# Fitting a helical minibinder to nuclear transport factor 2

This site on tunicate nuclear transport factor 2 poses a problem of mixed chemistry. A helix lies beside the edge of a sheet, presenting nonpolar patches, polar side chains and exposed backbone close together. A binder has to cover that surface while compensating any polar groups it takes away from water.

Target sequence: MNPQCELIATNFAQVYYSAFQGDRSKLKDLYCEASQMTFEGKSYQGTADIMKKLQELPFKKVMHSITSFDCQPILGVDGGEAVTLVIMGQLKTDDDPPHSFVQNFLLRKAGDAYVIGNEMFRMVLHHS

Starting minibinder, 93 residues: DEEDEESDFILPTIFFMLRKAAKAIEEAGDPEAAREILKNFREFIESNAELIDDSLADKIIEALDELAEKLDEGGDVDDILDFLAELEEELLQ

All structures and binding effects here are computed, and would need testing at the bench. Each variant is made from the parent, the best design so far, and its edits carry forward only if it is predicted to improve on that parent. Edited residues always belong to the binder.

## Helix 2 and the sheet edge

Gly29→Gln and Leu51→Phe are evaluated together, and the predicted effect on binding is favorable. Position 29, in a loop, has no lasting target contact in either form. On binder helix 2, Leu51 rests against target Gln21, Lys61 and Met63, and Phe51 keeps the latter two. The ring may cover their long side chains better, though neither edit is tested alone. Both carry forward.

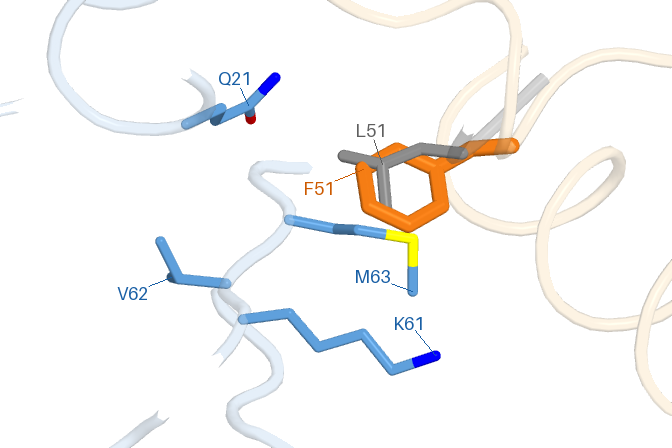
Leu51→Phe near target Gln21, Lys61 and Met63, with the old side chain gray, the new one orange and target residues blue. Dashes in these pictures mark polar contacts in a single prediction; the text counts only contacts that most of the models share.

For Phe44→Leu, also on helix 2, the computed binding call is an improvement over the parent. Both side chains lie against target Tyr17 and Ser18, while binder Met17 shifts from target Ala13 to Phe69. Leucine may fit the same patch with less crowding, and it joins the parent.

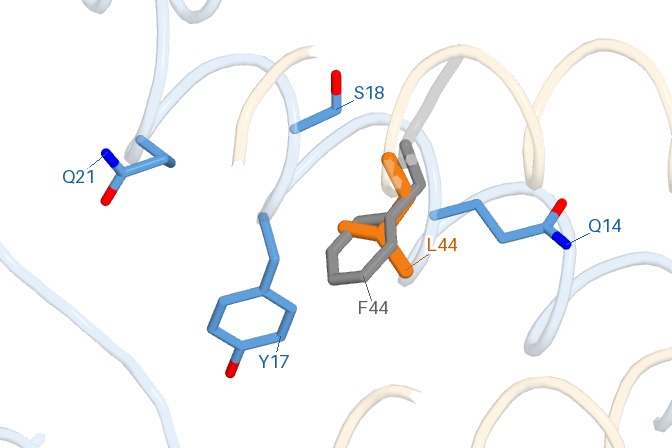
Phe44→Leu beside target Tyr17 and Ser18.

With Ile37→Ala, the binder is expected to hold the target far less avidly. Ile37 nestles against target Leu7, Thr10 and Asn11, and its backbone hydrogen-bonds to target Gln14. Alanine only grazes Asn11 and Gln14. This single edit suggests that the patch needs more hydrocarbon than a methyl group supplies.

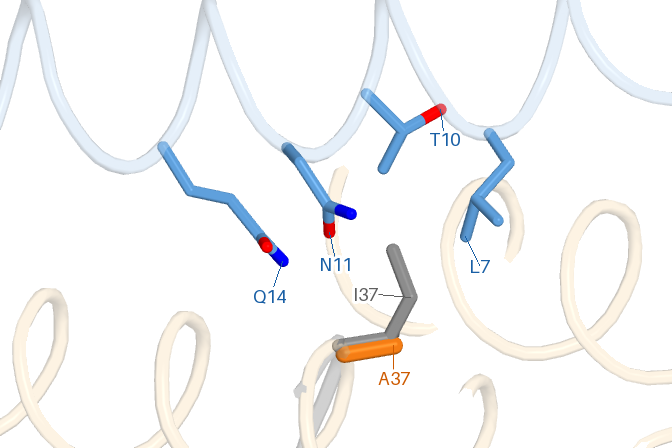
Ile37→Ala among target Leu7, Thr10, Asn11 and Gln14.

According to the prediction, the variant with Ile37→His and Phe51→Lys binds far worse than the parent. Neither new residue can be placed reliably, so contacts cannot explain the result. Plausibly, polar histidine suits target Leu7 poorly and lysine is repelled by target Lys61, where the parent offers nonpolar partners.

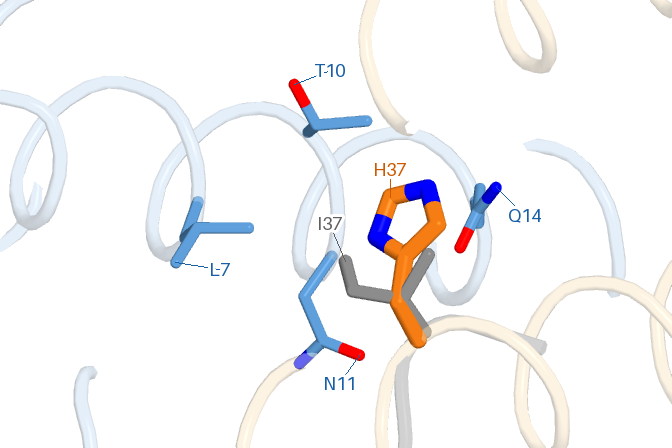
Ile37→His with target Leu7, Thr10, Asn11 and Gln14.

Phe9→His and Ile37→Val are assessed as a pair, and the computed call is unfavorable. Phe9, on binder helix 1, spreads across target Met63 to Ser65, Gln90 to Lys92, and Pro98. Histidine retains only Met63, Pro98 and the backbone hydrogen bond to Ser65. Val37 keeps its backbone bond but loses isoleucine's packing, so either reduction in nonpolar surface could be responsible.

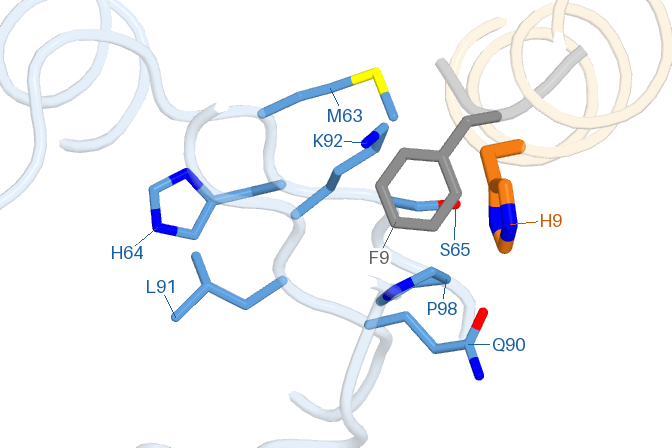
Phe9→His against target Met63, Ser65, Leu91 and Pro98.

For Glu43→Asp with Glu50→Gln, predicted binding is essentially unchanged from the parent. Position 43 bonds to target Ser18 through its backbone, which aspartate can do equally well. Position 50 gives up only a faint contact with target Lys61. Neither edit is kept.

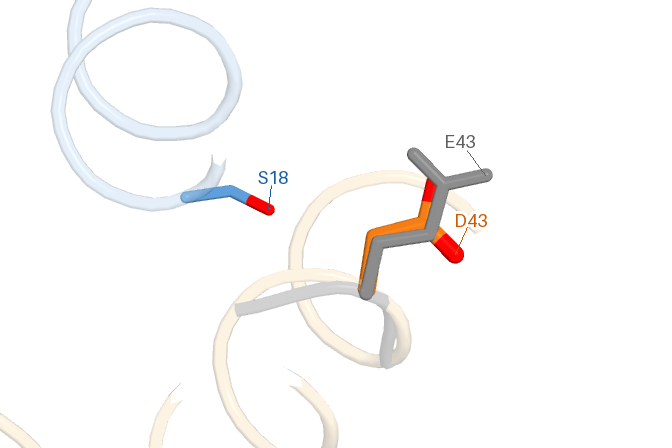
Glu43→Asp beside target Ser18.

With Leu44→Ile and Ser47→Tyr, the modelled binder grips much less tightly. Ile44 meets target Gln14 instead of Tyr17 and Ser18, and Tyr47 finds no stable partner where serine touched target Ser18 and Gln21. Branching near the backbone at 44, or bulk at 47, may keep the helices from seating closely.

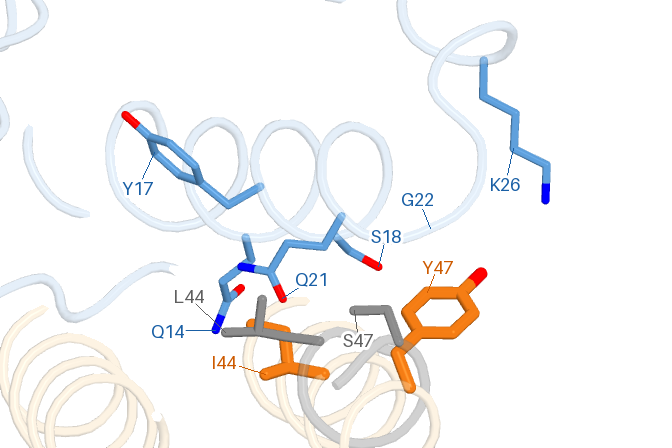
Leu44→Ile and Ser47→Tyr near target Gln14, Tyr17, Ser18 and Gln21.

## Around target Glu6, Asn11 and Phe69

The variant with Met17→Leu and Lys23→Gly, both on helix 1, is predicted to bind far worse than the parent. Leu17 scarcely reaches target Phe69, which methionine lies against, and Gly23 loses lysine's salt bridge to target Glu6. Glycine also tends to destabilize helices, so several causes are possible.

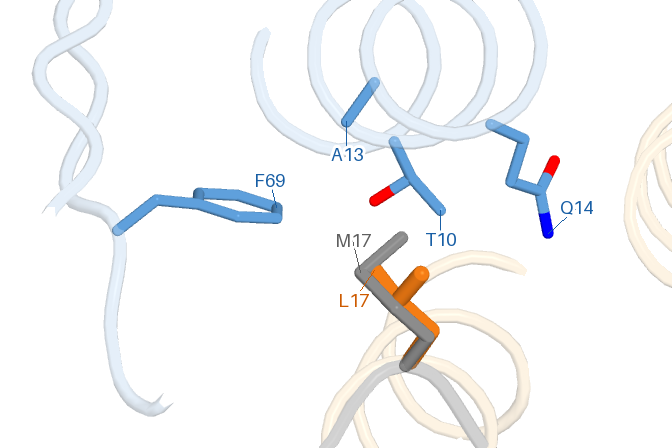
Met17→Leu near target Ala13, Gln14 and Phe69.

Lys20→Phe and Glu27→Asp are evaluated next, and the prediction is strongly unfavorable. Phe20 keeps contact with target Phe69 and adds Thr10, but forfeits the salt bridge to target Glu6. Asp27 loses packing against target Pro3 and Glu6 while its negative charge stays near the latter. That acid is probably left in less welcoming surroundings.

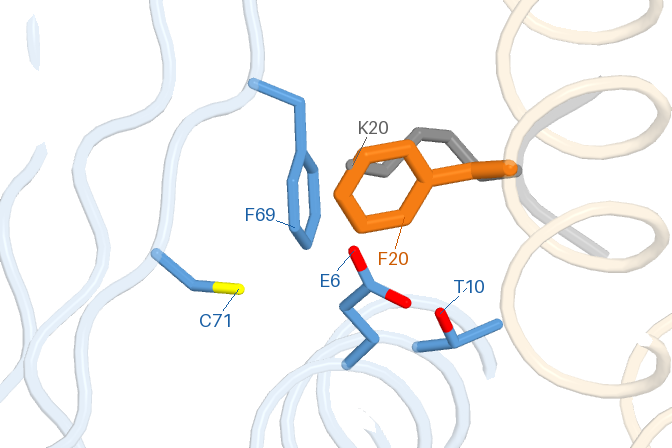
Lys20→Phe among target Glu6, Thr10 and Phe69.

For Glu36→Asp, on helix 2, the computed call is no real change. The shorter side chain only brushes target Asn11, and binder Met17 loses target Phe69. Neither contact appears decisive, and the parent stands.

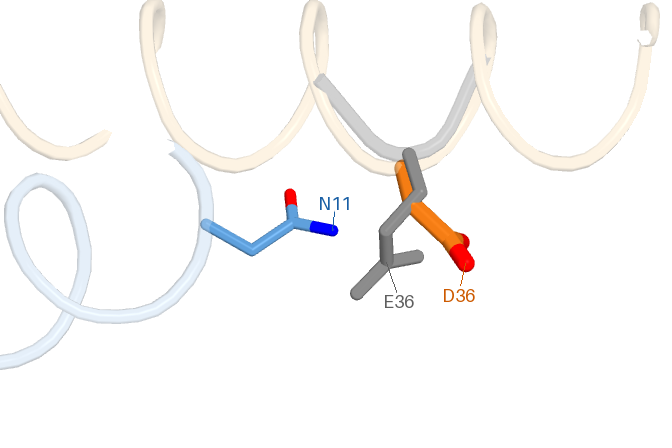
Glu36→Asp beside target Asn11.

With Lys20→Ala and Leu44→Asn, much weaker binding is expected. Ala20 loses both the salt bridge to target Glu6 and the contact with Phe69, while Asn44 leaves target Tyr17 and Ser18 for Gln14. Binder Phe16 also loses target Thr67 and Ser68. Both helices are affected, so the cost cannot be assigned to one edit.

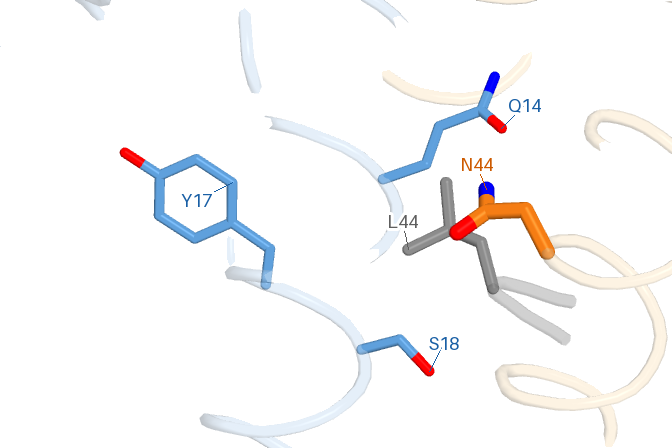
Leu44→Asn near target Gln14, Tyr17 and Ser18.

According to the prediction, the variant with Met17→Phe and Lys20→Gln binds better than the parent. Phe17 trades target Phe69 for Ala13, Gln14 and Ile66, spanning helix and strand. Gln20 stays against target Phe69 and replaces the salt bridge with hydrogen bonds to target Glu6 and Thr10. Set beside phenylalanine and alanine, this suggests that position 20 benefits from a hydrogen-bond donor, charged or not. Both edits carry forward, their separate contributions unknown.

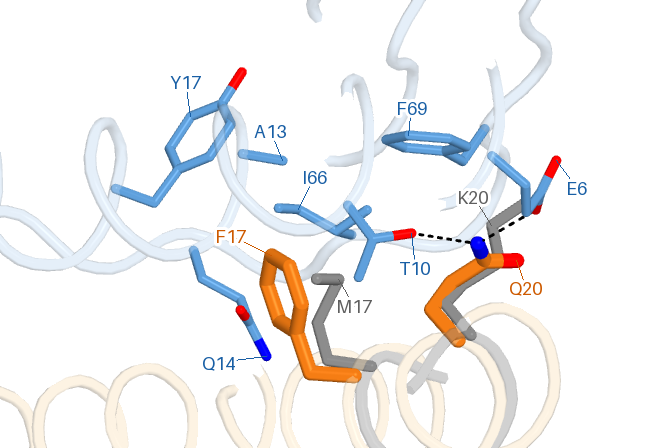
Met17→Phe and Lys20→Gln among target Glu6, Thr10, Ala13, Gln14, Ile66 and Phe69.

## Along the target's first helix

Ala28→Leu, on helix 1, is evaluated alone, and the computed call is unfavorable. Alanine hardly reaches target Leu7, whereas leucine presses against both Gln4 and Leu7; binder Ala24 loses target Thr10. These contacts do not clearly explain the result, but they show that a longer reach need not help.

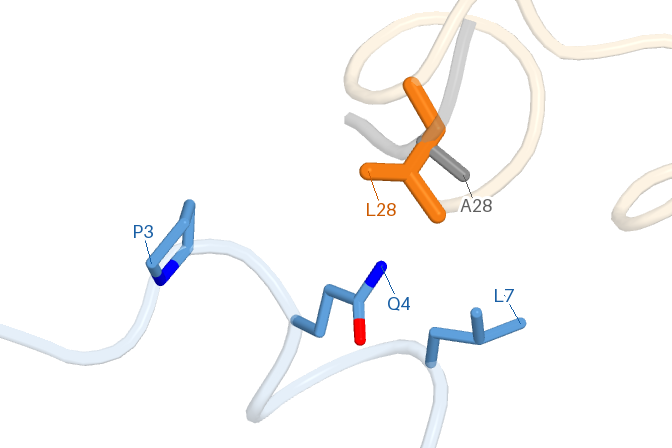
Ala28→Leu beside target Pro3, Gln4 and Leu7.

For Glu36→Ser with Glu43→Thr, predicted binding is level with the parent. Ser36 swaps packing for a hydrogen bond to target Asn11. Thr43 loses the backbone bond to target Ser18, which bonds instead to binder Leu44 and Ser47, while Leu44 loses its packing. Gains and losses may cancel, and the edits are dropped.

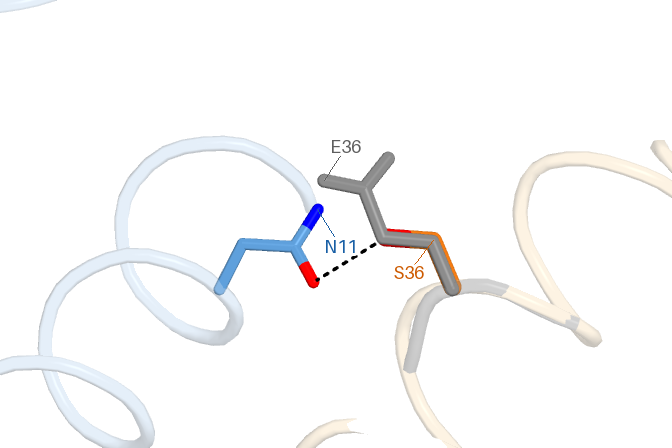
Glu36→Ser beside target Asn11.

With Ile10→Val and Ala28→Leu, the binder is expected to bind less avidly. Val10, on helix 1, firms up a marginal contact with target Met63, and Leu28 now meets target Pro3 and Leu7. Leu28 is the likelier cause, given its result alone.

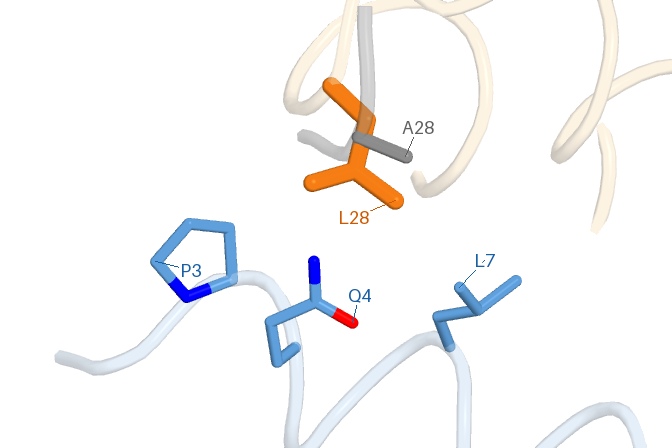
Ala28→Leu near target Pro3, Gln4 and Leu7.

The variant with Ala21→Asn and Ile37→Leu is predicted to bind better than the parent. Where Ala21 only skims target Thr10 and Gln14, asparagine hydrogen-bonds to Gln14. Leu37 preserves isoleucine's contacts, and binder Asn40 gains target Val15. The new bond or a subtler change in fit could account for the gain. Binder Ala24 loses target Thr10 here too, so that loss alone is a poor explanation for the Leu28 results. Both edits are kept.

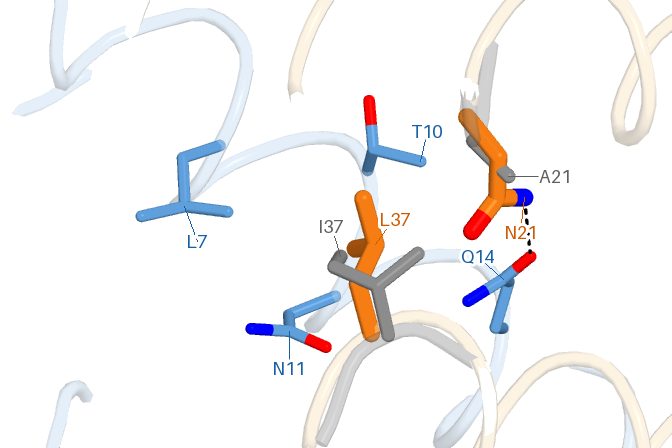
Ala21→Asn and Ile37→Leu among target Leu7, Thr10, Asn11 and Gln14.

Ile10→Val and Ser47→Ala are evaluated together, and the predicted effect is neutral. Val10 again settles against target Met63, while Ala47 keeps target Ser18 but loses Gln21. The serine hydroxyl seems dispensable in this pairing, and the parent is retained.

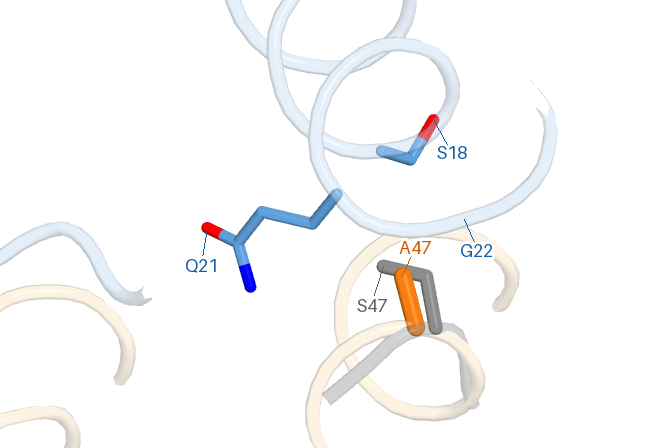
Ser47→Ala near target Ser18, Gln21 and Gly22.

## The whole interface

The best design carries Met17→Phe, Lys20→Gln, Ala21→Asn, Gly29→Gln, Ile37→Leu, Phe44→Leu and Leu51→Phe. It is predicted to bind far better than the starting design, with a confidently modelled interface.

Final sequence: DEEDEESDFILPTIFFFLRQNAKAIEEAQDPEAARELLKNFRELIESNAEFIDDSLADKIIEALDELAEKLDEGGDVDDILDFLAELEEELLQ

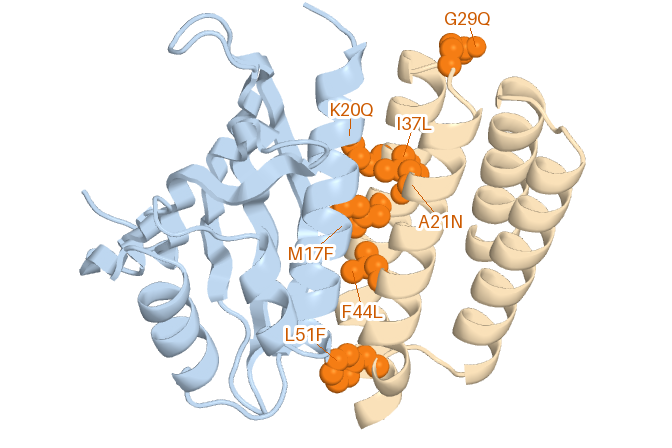
The final complex, with the target pale blue, the binder pale orange and side chains that differ from the start as orange spheres.

Along the target's strands, the predictions favor a binder with broad nonpolar side chains: Phe9 over target Met63, Leu91 and Pro98, Phe17 between target Ala13 and Ile66, and Phe51 against target Lys61 and Met63. Binder Phe16 adds packing and Thr13 bonds to the strand backbone, though neither is varied. Against the target helix, they favor leucine or isoleucine at binder position 37, leucine at 44 and a small residue at 47. The evidence is cleanest at 37 and 44, where single edits test the side chain.

The favored designs also supply polar partners: glutamine or lysine at binder position 20 and lysine at 23 for target Glu6, and asparagine at 21 for target Gln14. The predictions argue directly against alanine at binder position 37 and leucine at 28. From paired edits, they also caution against polar replacements at 9, 37, 44 and 51, isoleucine at 44, tyrosine at 47, and leaving target Glu6 short of hydrogen-bond donors.